The target is a putative nucleic acid binding protein from Rhodospirillales.

Target sequence: MRLVIDCNIFISAALTPAGTCRLALAEAVKNHEILLSEEILEEYREVANRKKFVAIRDRIHVLIEEVALRATFASAVSSGEIPGISDEDDAVYVIVAVNEGADAIVTGNTRHFTAPSYGSALVVSAREFLDMVGG

Starting nanobody, numbered sequentially along the chain: QVQLQESGGGLVQAGGSLRLSCAASGRTDSIAQMAWFRQTPGKEREFVAAIVFSLGIILYADSVKGRLTISRGNAKNTVSLQMNVLKPDDTAVYYCAAISIDDDILEDYWGQGTQVTVSS

This is the structural model for those sequences.
Amino acid sequence: MRLVIDCNIFISAALTPAGTCRLALAEAVKNHEILLSEEILEEYREVANRKKFVAIRDRIHVLIEEVALRATFASAVSSGEIPGISDEDDAVYVIVAVNEGADAIVTGNTRHFTAPSYGSALVVSAREFLDMVGG
Amino acid sequence: QVQLQESGGGLVQAGGSLRLSCAASGRTDSIAQMAWFRQTPGKEREFVAAIVFSLGIILYADSVKGRLTISRGNAKNTVSLQMNVLKPDDTAVYYCAAISIDDDILEDYWGQGTQVTVSS
Repeated sequence: MRLVIDCNIFISAALTPAGTCRLALAEAVKNHEILLSEEILEEYREVANRKKFVAIRDRIHVLIEEVALRATFASAVSSGEIPGISDEDDAVYVIVAVNEGADAIVTGNTRHFTAPSYGSALVVSAREFLDMVGG
Repeated sequence: QVQLQESGGGLVQAGGSLRLSCAASGRTDSIAQMAWFRQTPGKEREFVAAIVFSLGIILYADSVKGRLTISRGNAKNTVSLQMNVLKPDDTAVYYCAAISIDDDILEDYWGQGTQVTVSS
């Protein structure tokens, strides 16, 4: 599958190494194409450096850099307005998903995305992603 | 829906000791980390110590290492901060913080803070 990954997946994976989010990242890296942009990567690094995550910061960065080494990079420049996105930081995920024809946006917070899909991309949780790929 | 209540703050002389406590209530089963921060007026909140329950990790800021000890309290969903050899520079409002993961949702919560004043 062609995937866009929300930053909260990395935070949850770092906090719970045996959890669903960590398993979803491992599956995505091993068997799928991860779509990134410089804007998404900047968001990942900004979130990882927040003071509340200092105890797990190195773990978050390791996961981010592992994904970045394997990712396909794209532009987050929109050719139009994307309805249903109220937060500019969330818009960068939807822009890449639509422009690149992603199959899914994998997120730990589906409420950030008001639609069940954007273009070809389904908005799914880590559990839903793993169920789709026959884990 | 996690609520945090700090207690144990107060006035203490330099070289003295104080024990802060933080009790979590509400949906506490999903708490992955609890931490202490402190803040003086005009400065940003400073990290003090954290317990990451899911990893069994304890981390301290360099400025408090060897003097302050974070631990689980006797009551479930409680953490403590034992503060020894207190200095006037330790004067601050101390905040308890928690990170929870509830399936698809990562949330952070903060207490209202407790004042610690260290007199010289």

The structures and binding effects described here are plausible, but all are computed rather than measured.

Predicted affinity for the target after I99F/D104H is sharply reduced. In CDR3, F99 adds target K52 to the existing contact with F53, and H104 settles against target T20 and R127. However, binder Q33 and R45 lose their hydrogen bonds to target K52 and K51, suggesting that the new rings are accommodated at a cost elsewhere. The starting design remains the template.

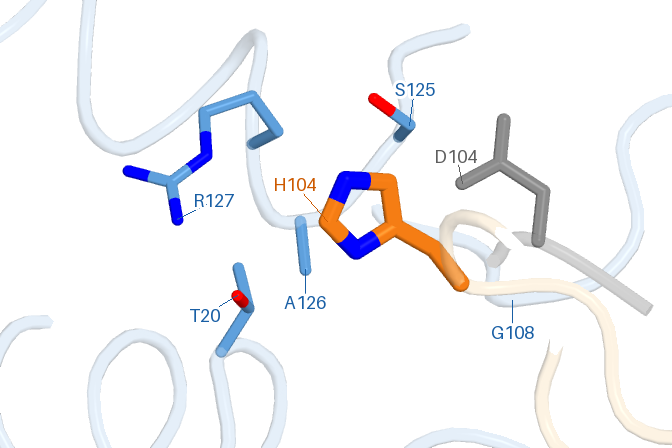
D104H near target T20 and R127, with the old side chain gray, the new one orange and target residues blue. The close-ups each come from a single predicted structure, whose polar contacts are dashed; some don't hold up in repeat predictions, and the text doesn't count them.

The next mutant, Q33Y/V52K, is predicted to be strongly destabilizing for binding. No reliable complex emerges. In the template, Q33 of CDR1 hydrogen-bonds to the backbone of target K52, and V52 of CDR2 rests on target I56. Tyrosine may be too bulky for the first role, and lysine brings charge to a hydrophobic contact.

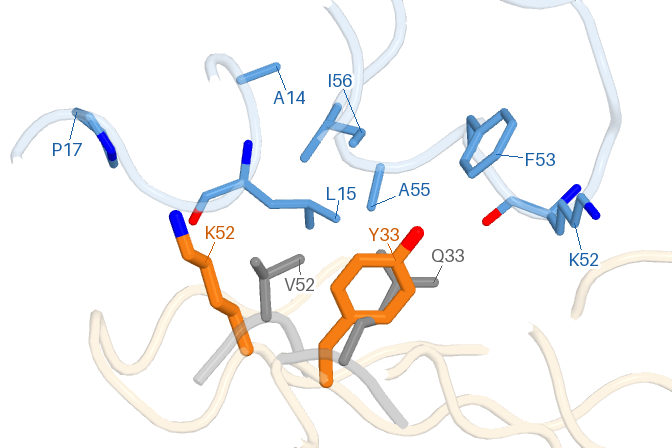
Q33Y/V52K laid onto the template's pose, near target L15, K52 and I56.

With I99L/I105E/D108E in place, the modelled target is engaged better than by the template. Within CDR3, L99 reaches target L15 as well as F53, E105 hydrogen-bonds to target T110 where isoleucine only grazed the surface, and E108 keeps the salt bridge to target K52. Binder D104 also gains bonds to target T20 and R127. A better match to both greasy and polar patches probably helps, and this mutant becomes the template.

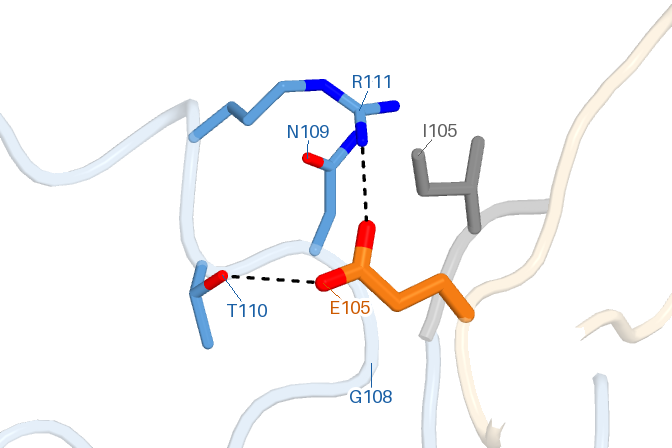
I105E beside target N109, T110 and R111.

I'd call D29S/D104G a heavy loser for predicted binding. The model cannot place it convincingly. D29 in CDR1 had no lasting target contact, whereas D104 in CDR3 bonded to target T20 and R127. Glycine removes that side chain, but the paired change leaves the cause unresolved.

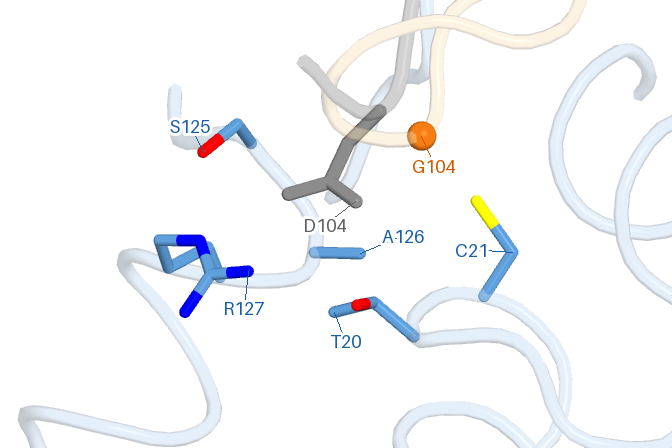
D104G laid onto the template's pose, near target T20 and R127.

Computed affinity after L55V/E105T/E107D falls steeply, and no dependable pose is found. All three side chains get shorter: L55 in CDR2 lay against target P17 and R59, while in CDR3, E105 bonded to target T110 and E107 paired with target R111. Lost reach is a possible explanation, though no single edit can be blamed.

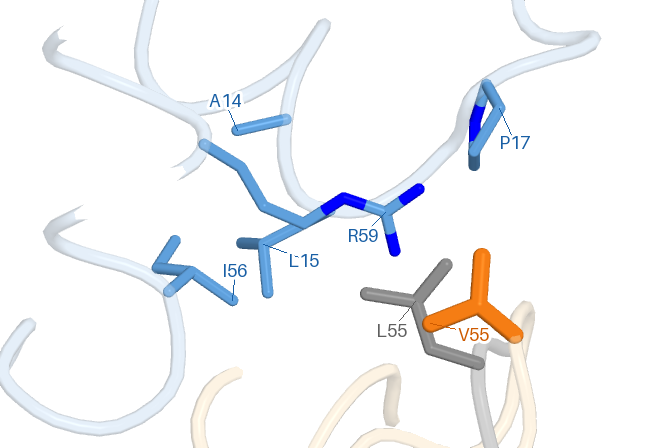
L55V near target P17 and R59.

For A32F/S54T/L59W, the predicted verdict is destabilizing. In CDR1, F32 touches target T16 instead of L15. In CDR2, T54 preserves the hydrogen bond to the backbone of target L15, and W59 covers the same target V54 and A55 as leucine did. The added bulk seems to buy little.

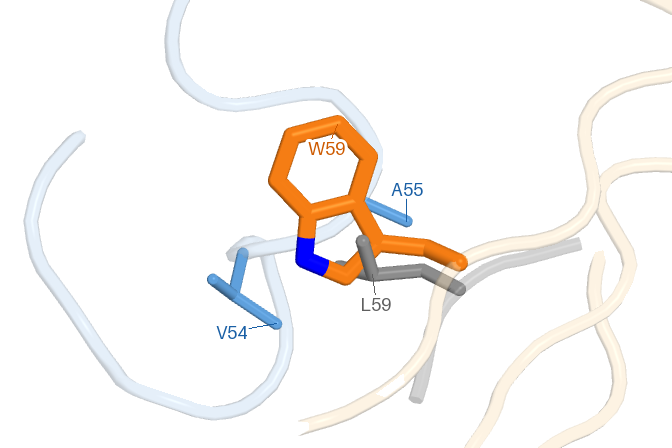
L59W beside target V54 and A55.

With L99H/L106S/E108M in place, predicted engagement is far worse than the template's, with no trustworthy pose. These CDR3 edits put polar groups where leucines met target L15, F53, N8 and I11, and remove the charge that paired with target K52. Each is a plausible mismatch.

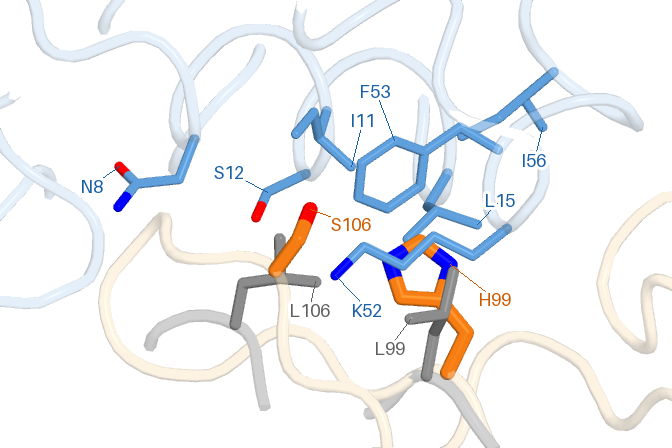
L106S and L99H laid onto the template's pose, near target I11, L15 and F53.

I'd call S30G/I101V/E107D a predicted winner. Position 30 in CDR1 still makes no stable contact. In CDR3, V101 touches target S12, L15 and T16 just as isoleucine did, and D107 retains the salt bridge to target R111. These contacts do not explain the gain. All three edits enter the template.

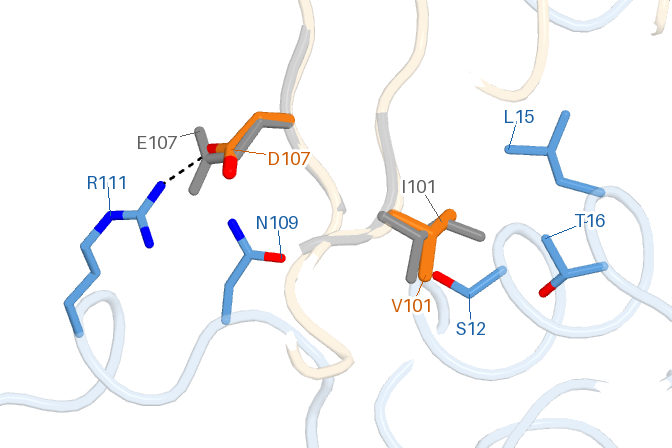
I101V and E107D with target S12, L15, T16 and R111.

Predicted affinity after V101I/E105L/D107E is greatly reduced. The binder shifts, and none of these CDR3 positions keeps a lasting contact. Since I101 and E107 worked in an earlier template, suspicion falls on leucine, which cannot reproduce the bonds from E105 to target T110 and R111.

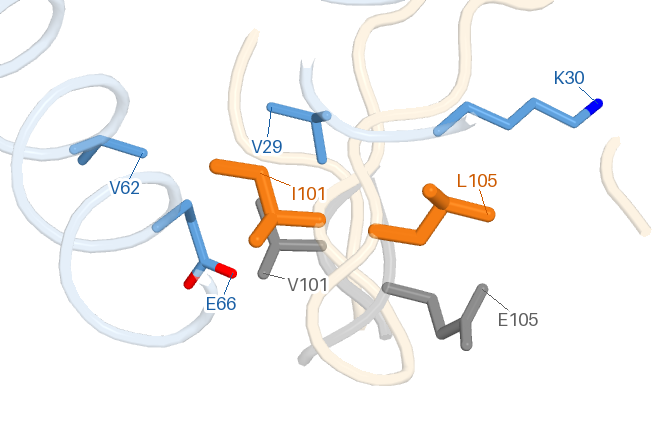
E105L and V101I, with the old binder laid onto the new pose, near target V29, K30, V62 and E66.

The mutant I57T/L59K/D104Y is computed to be roughly neutral for binding. In CDR2, T57 gives up contact with target R59, while K59 still lies along target V54 and A55. In CDR3, Y104 leans on target S125 and R127, and neighbouring D103 takes over the hydrogen bonds to target T20 and R127, perhaps compensating. The template stays.

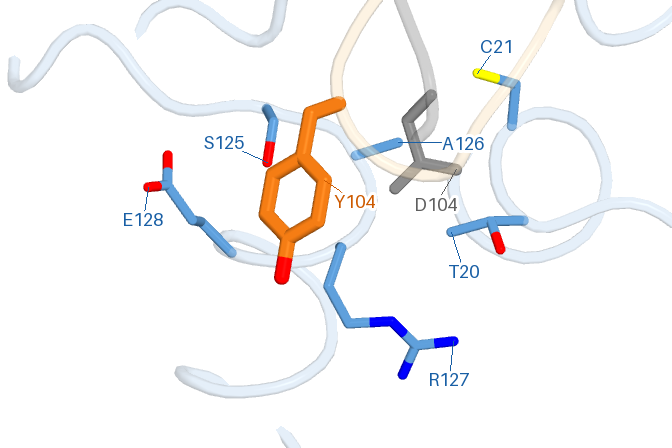
D104Y near target T20, S125 and R127.

With S54T/D104G in place, the target is predicted to be engaged better than by the template. T54 in CDR2 keeps its bond to the backbone of target L15. In CDR3, the G104 backbone bonds to target S12, while D103 takes up target T20 and R127. Both edits appeared in losing mutants, so context evidently matters; here the adjacent aspartate may cover for the missing one. This is the new template.

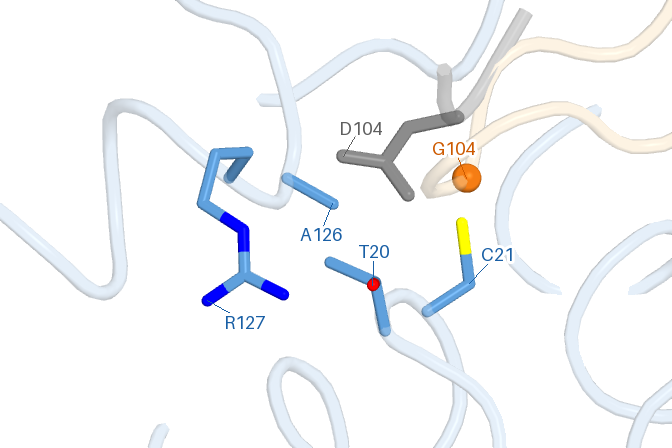
D104G near target T20, A126 and R127.

I'd call L99I/G104D/E105I a loser in predicted binding. In CDR3, I99 still meets target L15 and F53, and I105, like the glutamate before it, only brushes the target. D104 bonds to target S125 and R127, but the backbone bond to target S12 goes, as does D103's packing against R127. The restored aspartate appears to trade contacts rather than simply add them.

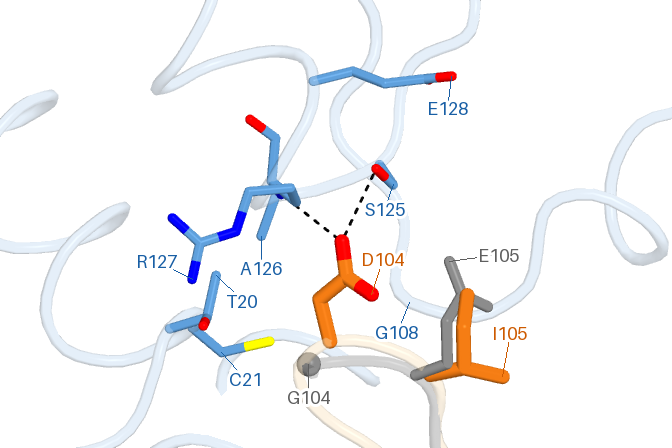
G104D and E105I near target T20, G108, S125 and R127.

Modelled affinity after G104K/E105G/L106F drops drastically, leaving no credible pose. In CDR3, L106 had nestled against target N8 and I11 while its backbone bonded to target G108. A phenyl ring may not fit there, and exchanging an acid for a base nearby may be unwelcome close to target R111 and R127.

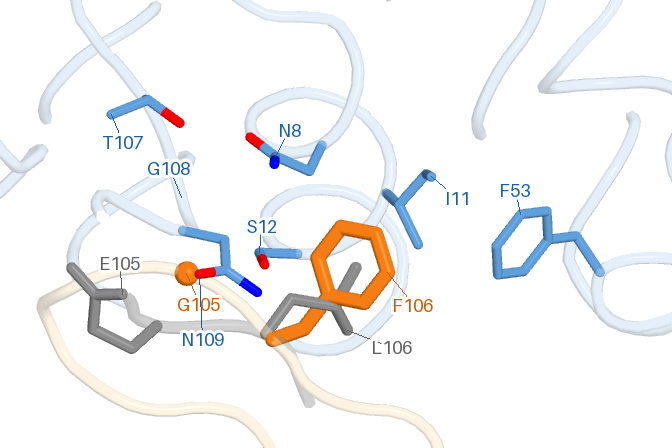
L106F and E105G laid onto the template's pose, near target N8, I11 and G108.

For A32P/I57F/L99M, the computed verdict is severely destabilizing. P32 in CDR1 touches target L15 and T16, F57 in CDR2 hardly reaches the target, and M99 in CDR3 keeps leucine's partners. Elsewhere, binder Q33, V101 and D103 lose contacts with target K52, L15 and T20, respectively. Proline may distort the backbone beside Q33, though its effect is not isolated.

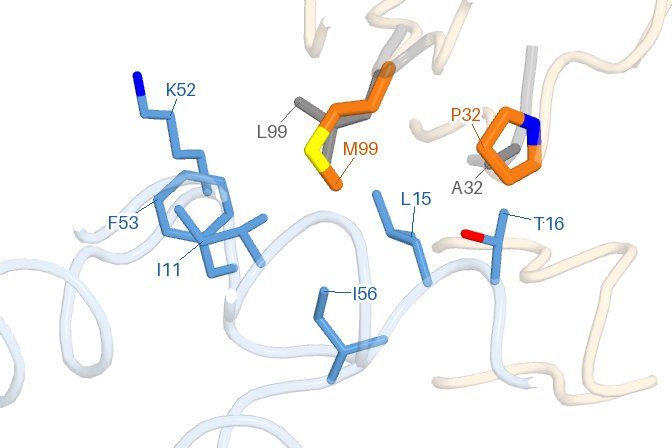
L99M and A32P near target L15, T16 and F53.

With L59F/G104D/D107N in place, the modelled target is engaged about as well as by the template, which is kept. F59 in CDR2 still covers target V54 and A55. In CDR3, D104 reclaims target T20 and R127 from D103, and N107 replaces the salt bridge to target R111 with a hydrogen bond. These look like near-even exchanges.

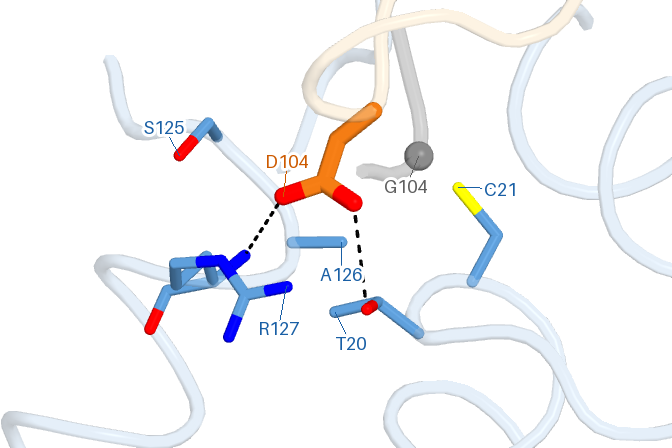
G104D near target T20 and R127.

I'd call Q33M/V52M/D103E a major loser for predicted binding. Both methionines, in CDR1 and CDR2, reach target L15, but M33 no longer bonds to the backbone of target K52. In CDR3, E103 loses aspartate's bonds to target T20 and R127, and G104 lets go of target S12. The extra packing, and new bonds from E105 to target T110, apparently cannot offset these losses.

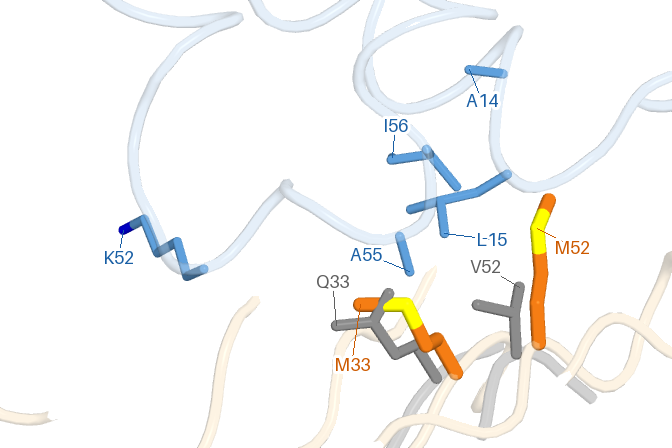
V52M and Q33M near target L15, K52 and I56.

Predicted affinity after A50W/G104T/E105T is much reduced. W50 in CDR2 contacts target K52, V54 and A55, but the pose shifts and framework F37 and F47 lose target K51 and V54. In CDR3, T104 lacks the bond to target S12, while the T105 backbone bonds to target G108. The large tryptophan may push the binder out of register.

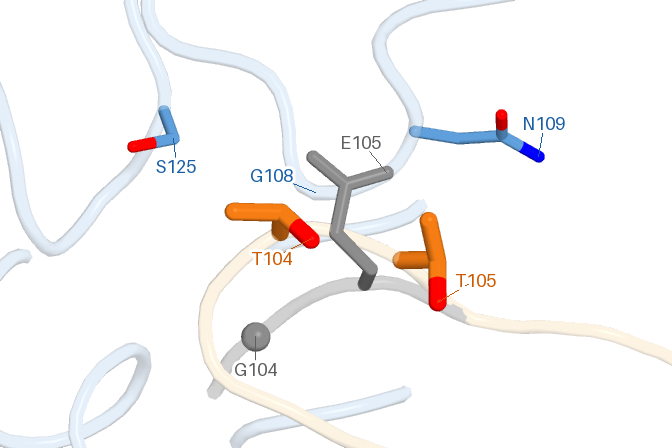
G104T and E105T, with the old binder laid onto the new pose, near target G108, N109 and S125.

The best design is the last template, carrying S30G/S54T/I99L/I101V/D104G/I105E/E107D/D108E. It has a confidently modelled interface and is predicted to bind far better than the start.

Final sequence: QVQLQESGGGLVQAGGSLRLSCAASGRTDGIAQMAWFRQTPGKEREFVAAIVFTLGIILYADSVKGRLTISRGNAKNTVSLQMNVLKPDDTAVYYCAALSVDDGELDEYWGQGTQVTVSS

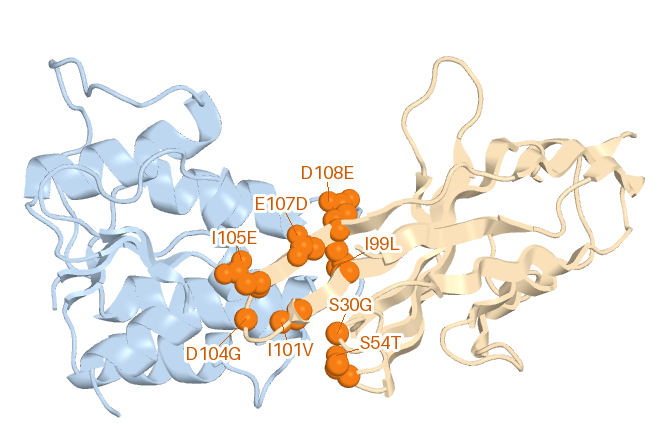
The final complex, with the target pale blue, the binder pale orange and side chains changed from the start as orange spheres.

For this target, the predictions favor modest aliphatic side chains against I11, L15, F53 and I56, supplied by binder A32, V52, L99, V101 and L106. Binder L55 covers target P17 and R59, and framework F37 and F47 cover target K51, K52 and V54. Binder position 59 appears more tolerant, taking lysine or phenylalanine in neutral mutants.

Around this core, they favor acids facing the target's basic residues: binder E108 for K52, D107 for R111, and D103 for R127 and nearby T20, with G104 alongside. Glutamate is preferred at binder position 105, although its contacts vary. Target backbone groups are served by binder Q33 and a small hydroxyl side chain at 54.

The predictions discourage bulky replacements at binder positions 32, 33, 50, 52, 99 and 106, and polar ones within the hydrophobic core. Because the edits came in groups, these preferences are inferences, and a new contact is best weighed against those it displaces.